Scientist: How does a small helical binder cover a protein surface that mixes aromatic and aliphatic side chains with polar groups? The target is Tai4, a type VI secretion amidase immunity protein from Pantoea.

Target: MKRLIYFFLLMTGNALAAQTPDLKTVQEYCHITSIPLIQAASDAVIFDAFGHPEKMKALSDTVFSSQIFKAAPDDVRKAMKDTLEEVILSKDKKDKLLKAYSGDSQHDLNVLSSVWAYYSVEPYLIRCAYMKFAG

Starting 70-residue minibinder: MTDLELVLMKGDEAYLRSFQYVKEANEKRRRDGDDGDPEEHTERVIAEFIRIYRAVLKELIDELKERAAQ

Co-folded model of the target and the binder:
């Protein structure tokens, strides 16, 4: 009871408002800017785009035409493009990951697409974290 | 809980814990003074980010395999 009261006071106190929001803003930025990549990774699995240049081009075009990508600074756009082209659309990396973690078990396509999305977006999230926290 | 709900929950956990670590590590460095090599700090923070993120996703995959075996 007393611990929850102290927690609520800290959560509602104005003393930290101006100094605390930077983390939330940066976390939200990296999350929001990853959305086109997450969607492309999921769609690549769901629509079986790997090995089909026309489908991969359509996914790339969707990312590059998104307002998020076009509005992003050059370093963020490069991180998004590199992650998309080198990881998200790589059949070899997708096959290695899903086989290594799924084994021979049969899984729902929505489950597999979501697993791939979270794994394949990692290089972007690392670069985003570096650009927004360290650099 | 469905398998999809589990994936979304663990994906969010991987994201949140990794960014929380980066925030705390950078705040600690700022509080303690910036007297070390900044590139070495960045490399250590990023390595731990990767370790946390992948550890949570490994828990997810292990649980999905376990549920599929039942």
């Amino acid at each position: 009871m007393k611990r929850l009261i102290y927690f609520f006071l800290l959560m509602t106190g104005n003393a930290l408002a101006a100094q605390t929001p930077d983390l939330k803003t940066v976390q939200e930025y990296c999350h929001i800017t990853s959305i086109p990549l997450i969607q492309a990774a999921s769609d690549a699995v769901i629509f079986d785009a790997f090995g089909h240049p026309e489908k991969m081009k359509a996914l790339s075009d969707t990312v590059f035409s998104s307002q998020i990508f076009k509005a992003a600074p050059d370093d963020v756009r490069k991180a998004m493009k590199d992650t998309l082209e080198e990881v998200i659309l790589s059949k070899d990396k997708k096959d290695k990951l899903l086989k290594a973690y799924s084994g021979d078990s049969q899984h729902d396509l929505n489950v597999l697409s979501s697993v791939w999305a979270y794994y394949s977006v990692e290089p972007y999230l690392i670069r985003c974290a570096y650009m927004k926290f360290a650099g | 809980m469905t398998d999809l709900e589990l994936v979304l929950m663990k994906g969010d956990e991987a994201y949140l814990r990794s960014f929380q670590y980066v925030k705390e590590a950078n705040e600690k460095r700022r509080r303690d003074g910036d007297d070390g090599d900044p590139e070495e700090h960045t490399e250590r923070v990023i390595a731990e980010f990767i370790r946390i993120y992948r550890a949570v996703l490994k828990e997810l995959i292990d649980e999905l395999k376990e549920r599929a075996a039942q």

Colleague: All structures and binding changes here are computed predictions, not measurements. Each round is compared with the baseline, the best design so far.

Scientist: Binder Phe19 lies against target Gln27, Cys30, Ala129 and Phe133. Is binding predicted to be better or worse after Phe19 to Met?

Colleague: Worse, apparently. The variant cannot be placed reliably, but a flexible methionine may fill this patch less well than the ring.

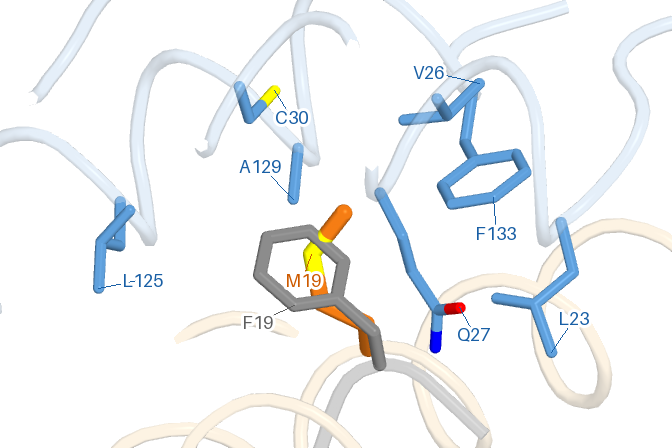
Phe19 to Met near target Gln27, Cys30 and Phe133, with the old side chain gray, the new one orange and target residues blue. These views use one predicted model apiece and draw its polar contacts as dashes; the discussion ignores those that don't recur across predictions.

Scientist: Binder Asp3 grazes target Val111, and Leu57 rests on target Tyr118 and Tyr119. Does Asp3 to Tyr with Leu57 to Tyr favour binding or disfavour it?

Colleague: The prediction disfavours it and offers no dependable complex. Crowding is possible, but either substitution could be responsible.

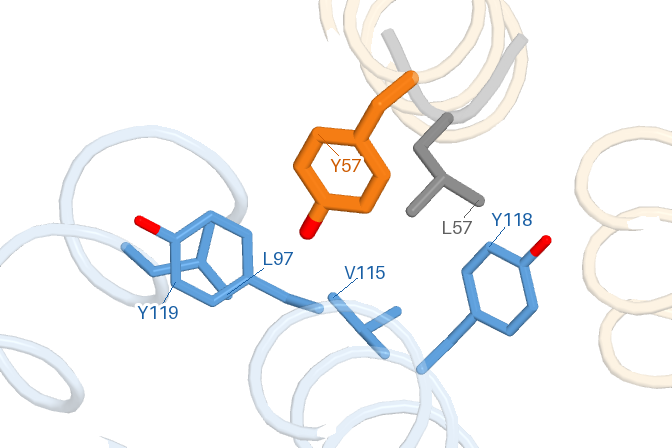
Leu57 to Tyr near target Tyr118 and Tyr119.

Scientist: Binder Arg54 forms a salt bridge with target Glu122. How would you classify Arg54 to Met with Leu57 to Val?

Colleague: As predicted to reduce affinity. The binding geometry is uncertain, though methionine cannot pair with a charge and valine has less reach than leucine.

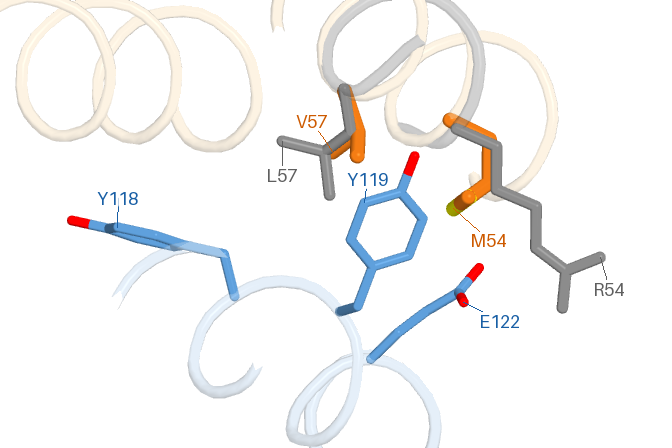
Arg54 to Met and Leu57 to Val, overlaid on the baseline pose, near target Tyr118, Tyr119 and Glu122.

Scientist: Binder Asn26 skims target Phe133 and Ala134, while Thr42 meets target Tyr130. Does Asn26 to Ile with Thr42 to Arg weaken the interaction?

Colleague: No, the modelled interaction tightens greatly, and both enter the baseline. Ile26 settles against target Tyr130, Phe133 and Ala134, and Arg42 keeps the Tyr130 contact. Isoleucine plausibly suits this nonpolar patch better than an amide, but the gain belongs to the pair.

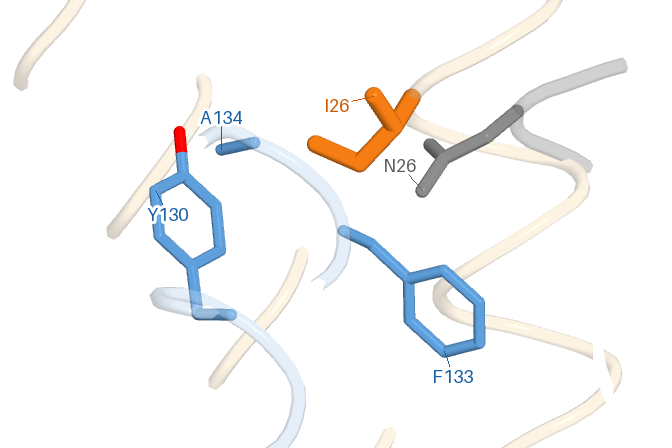
Asn26 to Ile near target Tyr130, Phe133 and Ala134.

Scientist: Binder Tyr15 touches target Gln27, His31 and Leu125, hydrogen bonding to the Gln27 and His31 backbone. Would binding be better or worse after Tyr15 to Ser?

Colleague: Neither, it is predicted to be similar, so Tyr15 stays. Serine hydrogen bonds to target Gln27, perhaps offsetting the lost contacts.

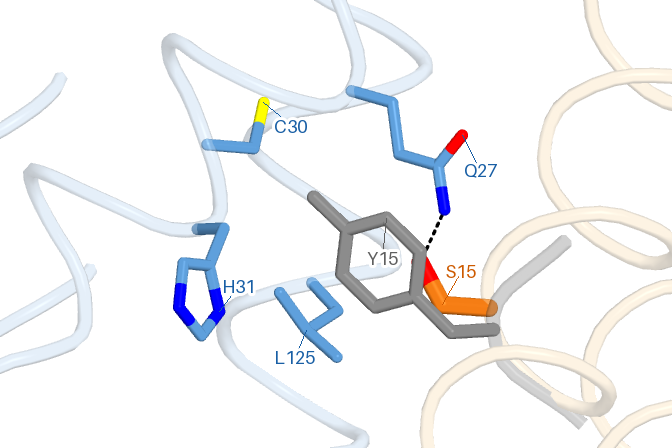
Tyr15 to Ser near target Gln27, His31 and Leu125.

Scientist: Binder Leu16 brushes target Gln27, and Phe19 now also reaches target Val26 and Leu125. Does Leu16 to Phe with Phe19 to Trp favour binding?

Colleague: It strongly disfavours predicted binding, and no trustworthy arrangement emerges. Tryptophan may be too bulky here, although Phe16 could contribute.

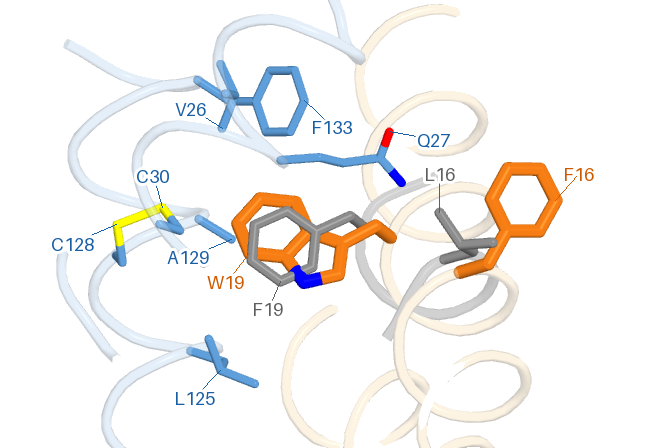
Phe19 to Trp and Leu16 to Phe near target Gln27, Cys30 and Phe133.

Scientist: Binder Arg42 leans on target Tyr130. Is Arg42 to Val affinity-enhancing, affinity-reducing or neutral?

Colleague: Affinity-reducing, by prediction. Valine still meets Tyr130, so the contacts alone do not explain it. A longer side chain may cover the ring better.

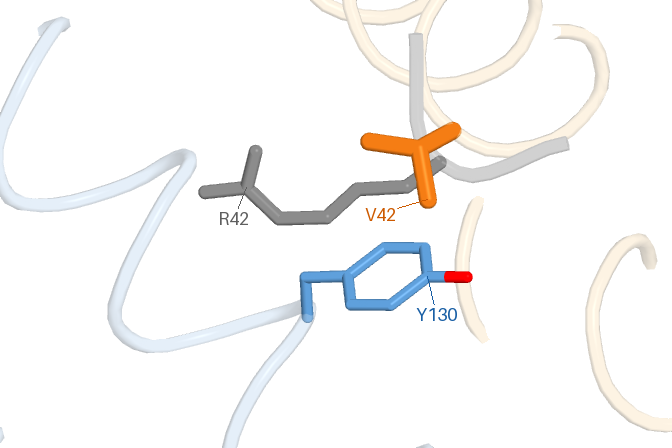
Arg42 to Val beside target Tyr130.

Scientist: Binder Leu8, in the first helix, sits against target Tyr118. Does Leu8 to His weaken the interaction?

Colleague: No, it is predicted to tighten, and His8 joins the baseline. Histidine hydrogen bonds to Tyr118, which leucine's side chain cannot do, and that probably helps. Binder Leu4 also gains contact with target Val111.

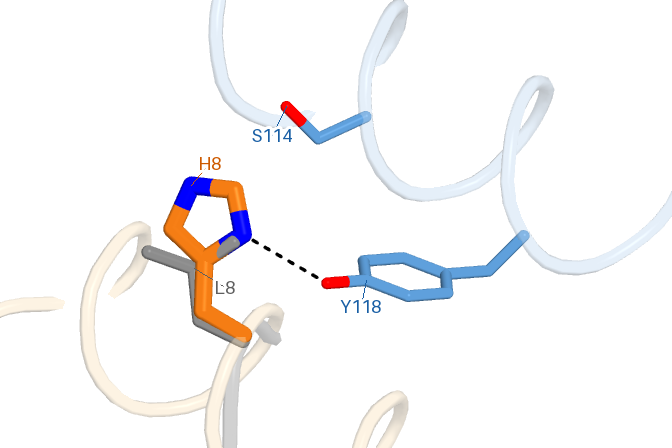
Leu8 to His near target Ser114 and Tyr118.

Scientist: Binder Asp3 still grazes target Val111, and Leu57 meets target Tyr118 and Tyr119. Is binding better or worse after Asp3 to Ser with Leu57 to Ile?

Colleague: Worse, in the prediction. Ser3 stays peripheral, while Ile57 hardly reaches the tyrosines. Branching nearer the backbone may spoil the fit, though that substitution is not isolated.

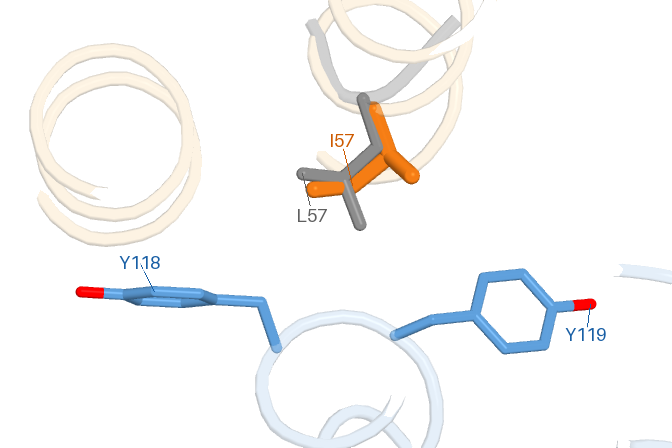
Leu57 to Ile near target Tyr118 and Tyr119.

Scientist: Binder Phe49 covers target Leu125 and Ile126. Binder Lys65 touches target Tyr101 and hydrogen bonds to the Ala100 backbone. Does Phe49 to Ile with Lys65 to Phe favour binding or disfavour it?

Colleague: It heavily disfavours modelled binding. Ile49 retains only Ile126. Phe65 meets target Tyr101, Ser102 and His107 but lacks the backbone bond, and binder Tyr15 and Tyr53 lose contacts. These losses may outweigh the new packing.

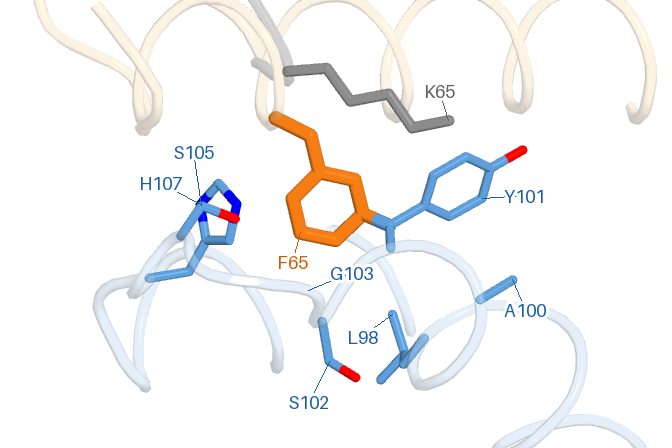
Lys65 to Phe near target Ala100, Tyr101 and His107.

Scientist: Binder Arg30 hydrogen bonds to target Thr20 and the backbone of Gln19, Phe133 and Ala134. Binder Tyr53 bonds to the target's Tyr118 backbone and lies against Tyr118, Glu122 and Leu125. How would you classify Arg30 to Thr with Tyr53 to Leu?

Colleague: As strongly affinity-reducing in the prediction. Thr30 has no stable contact, and Leu53 keeps only Glu122. The lost hydrogen bonds probably matter, but the effects cannot be separated.

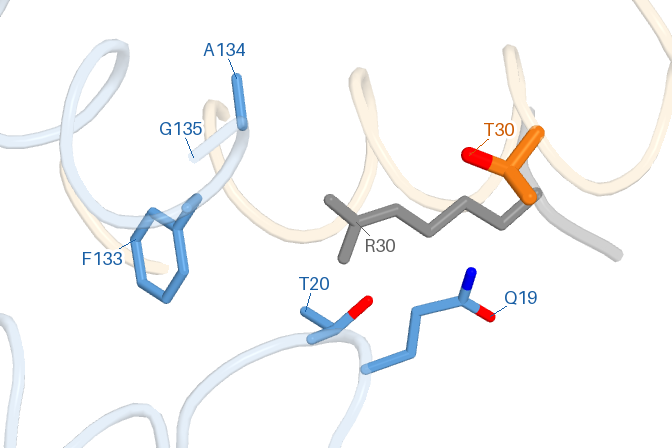
Arg30 to Thr near target Gln19, Thr20, Phe133 and Ala134.

Scientist: Take binder Phe49 alone, on target Leu125 and Ile126. Does Phe49 to Ala weaken the interaction?

Colleague: No, the computed interaction is essentially unaffected, and the baseline stands. Alanine keeps Ile126, while binder Val22 and His41 gain contact with target Tyr130. The ring seems dispensable, which casts suspicion on Lys65 to Phe in the earlier pair.

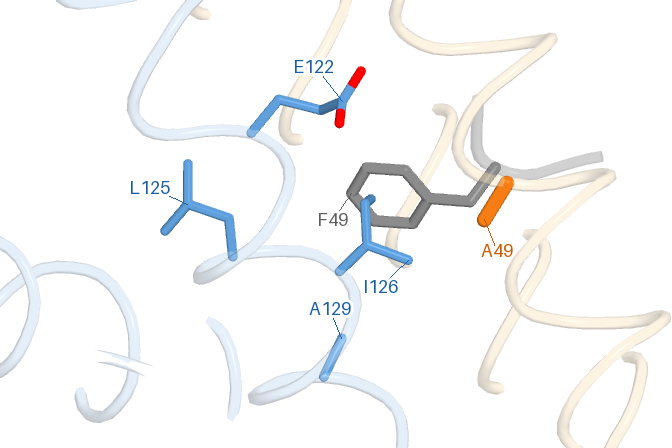
Phe49 to Ala near target Leu125 and Ile126.

Scientist: Binder Asp12 skims target Tyr118, and Glu27 rests on target Thr20. Would binding be better or worse after Asp12 to Glu with Glu27 to Arg?

Colleague: It is expected to be similar, so neither is kept. Glu12 and Arg27 only brush those same partners, suggesting that these positions contribute little.

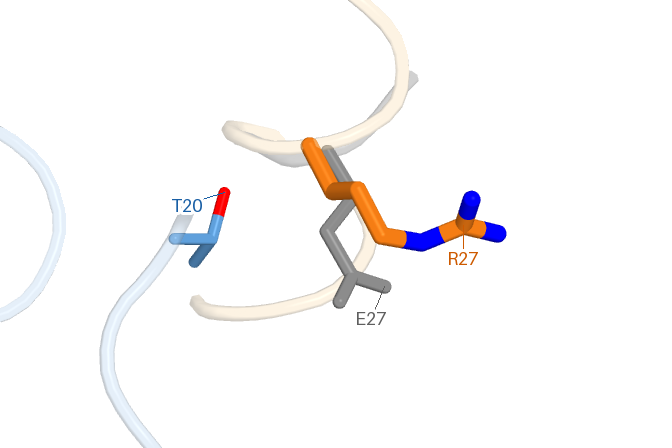
Glu27 to Arg beside target Thr20.

Scientist: Binder Val7 nestles against target Ser114, Val115 and Tyr118, and Leu64 against target Val111. Does Val7 to Ile with Leu64 to His favour binding?

Colleague: The prediction sharply disfavours it. Ile7 adds Val111, while His64 shifts to target Tyr101 and His107. Binder Tyr53 and Leu57 lose their packing against target Tyr118, so either substitution may displace the second helix.

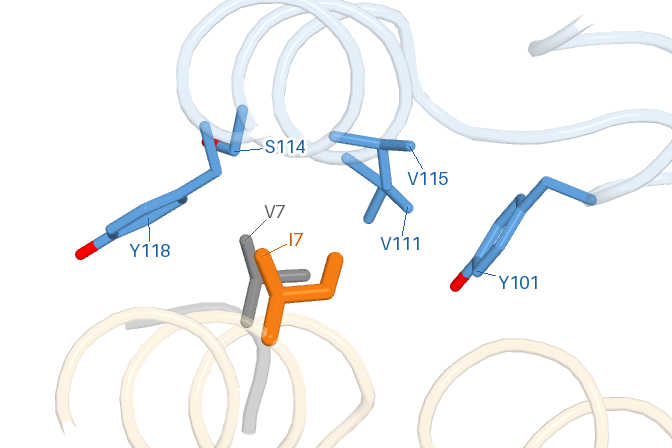
Val7 to Ile near target Val111, Ser114, Val115 and Tyr118.

Scientist: Binder Pro38 just reaches target Tyr130, where Arg42 rests. Is Pro38 to Phe with Arg42 to Ile enhancing, reducing or neutral?

Colleague: Neutral for predicted affinity, leaving the baseline unchanged. Phe38 meets target Leu9 and Thr12, and Ile42 meets target Phe8 and Tyr130. This added packing may compensate for losing arginine.

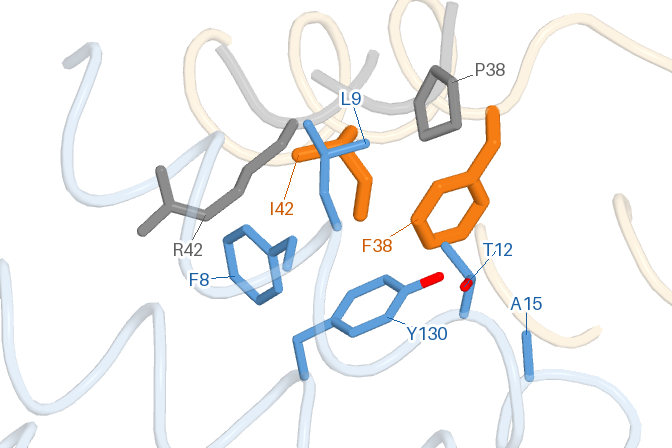
Arg42 to Ile and Pro38 to Phe near target Phe8, Leu9, Thr12 and Tyr130.

Scientist: Binder Val22 touches target Ala129 and Phe133, and Leu57 spans target Tyr118 and Tyr119. Does Val22 to Phe with Leu57 to Ala weaken the interaction?

Colleague: Yes, the predicted weakening is large. Phe22 adds target Tyr130, but binder Ile26 and Val45 lose it, and Ala57 keeps only Tyr119. Crowding at one site and a gap at the other could both contribute.

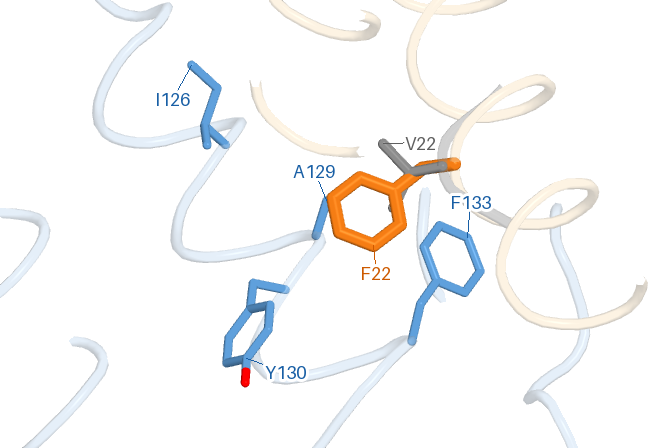
Val22 to Phe near target Ala129, Tyr130 and Phe133.

Scientist: Which design ranks highest overall?

Colleague: The one carrying Leu8 to His, Asn26 to Ile and Thr42 to Arg. Its interface is confidently modelled, and it is predicted to bind far better than the start.

Its sequence: MTDLELVHMKGDEAYLRSFQYVKEAIEKRRRDGDDGDPEEHRERVIAEFIRIYRAVLKELIDELKERAAQ

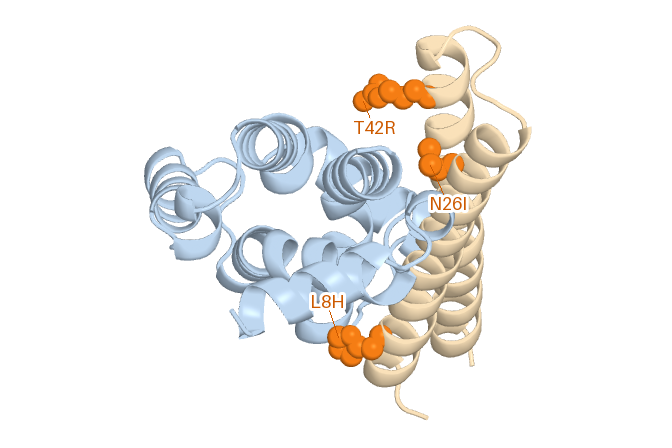
The whole final complex, with the target pale blue, the binder pale orange and side chains differing from the start as orange spheres.

Scientist: What does this target want from a binder?

Colleague: The predictions favour nonpolar packing supported by hydrogen bonds. On the binder, that means hydrophobic Ile26 together with long Arg42 around target Tyr130, His8 bonding to target Tyr118, and the Phe19 ring against target Cys30 and Phe133.

Paired substitutions suggest, less directly, keeping the binder's compact Val7 and Val22, aliphatic Leu57 and Leu64, backbone-bonding Arg30, Tyr53 and Lys65, and positive Arg54 opposite target Glu122. Binder positions 12, 15, 27 and 49 tolerate some change. The predictions argue against methionine at 19 and valine at 42, and more tentatively against enlarging Phe19, reshaping Leu57 or removing the polar groups at 30, 53, 54 and 65.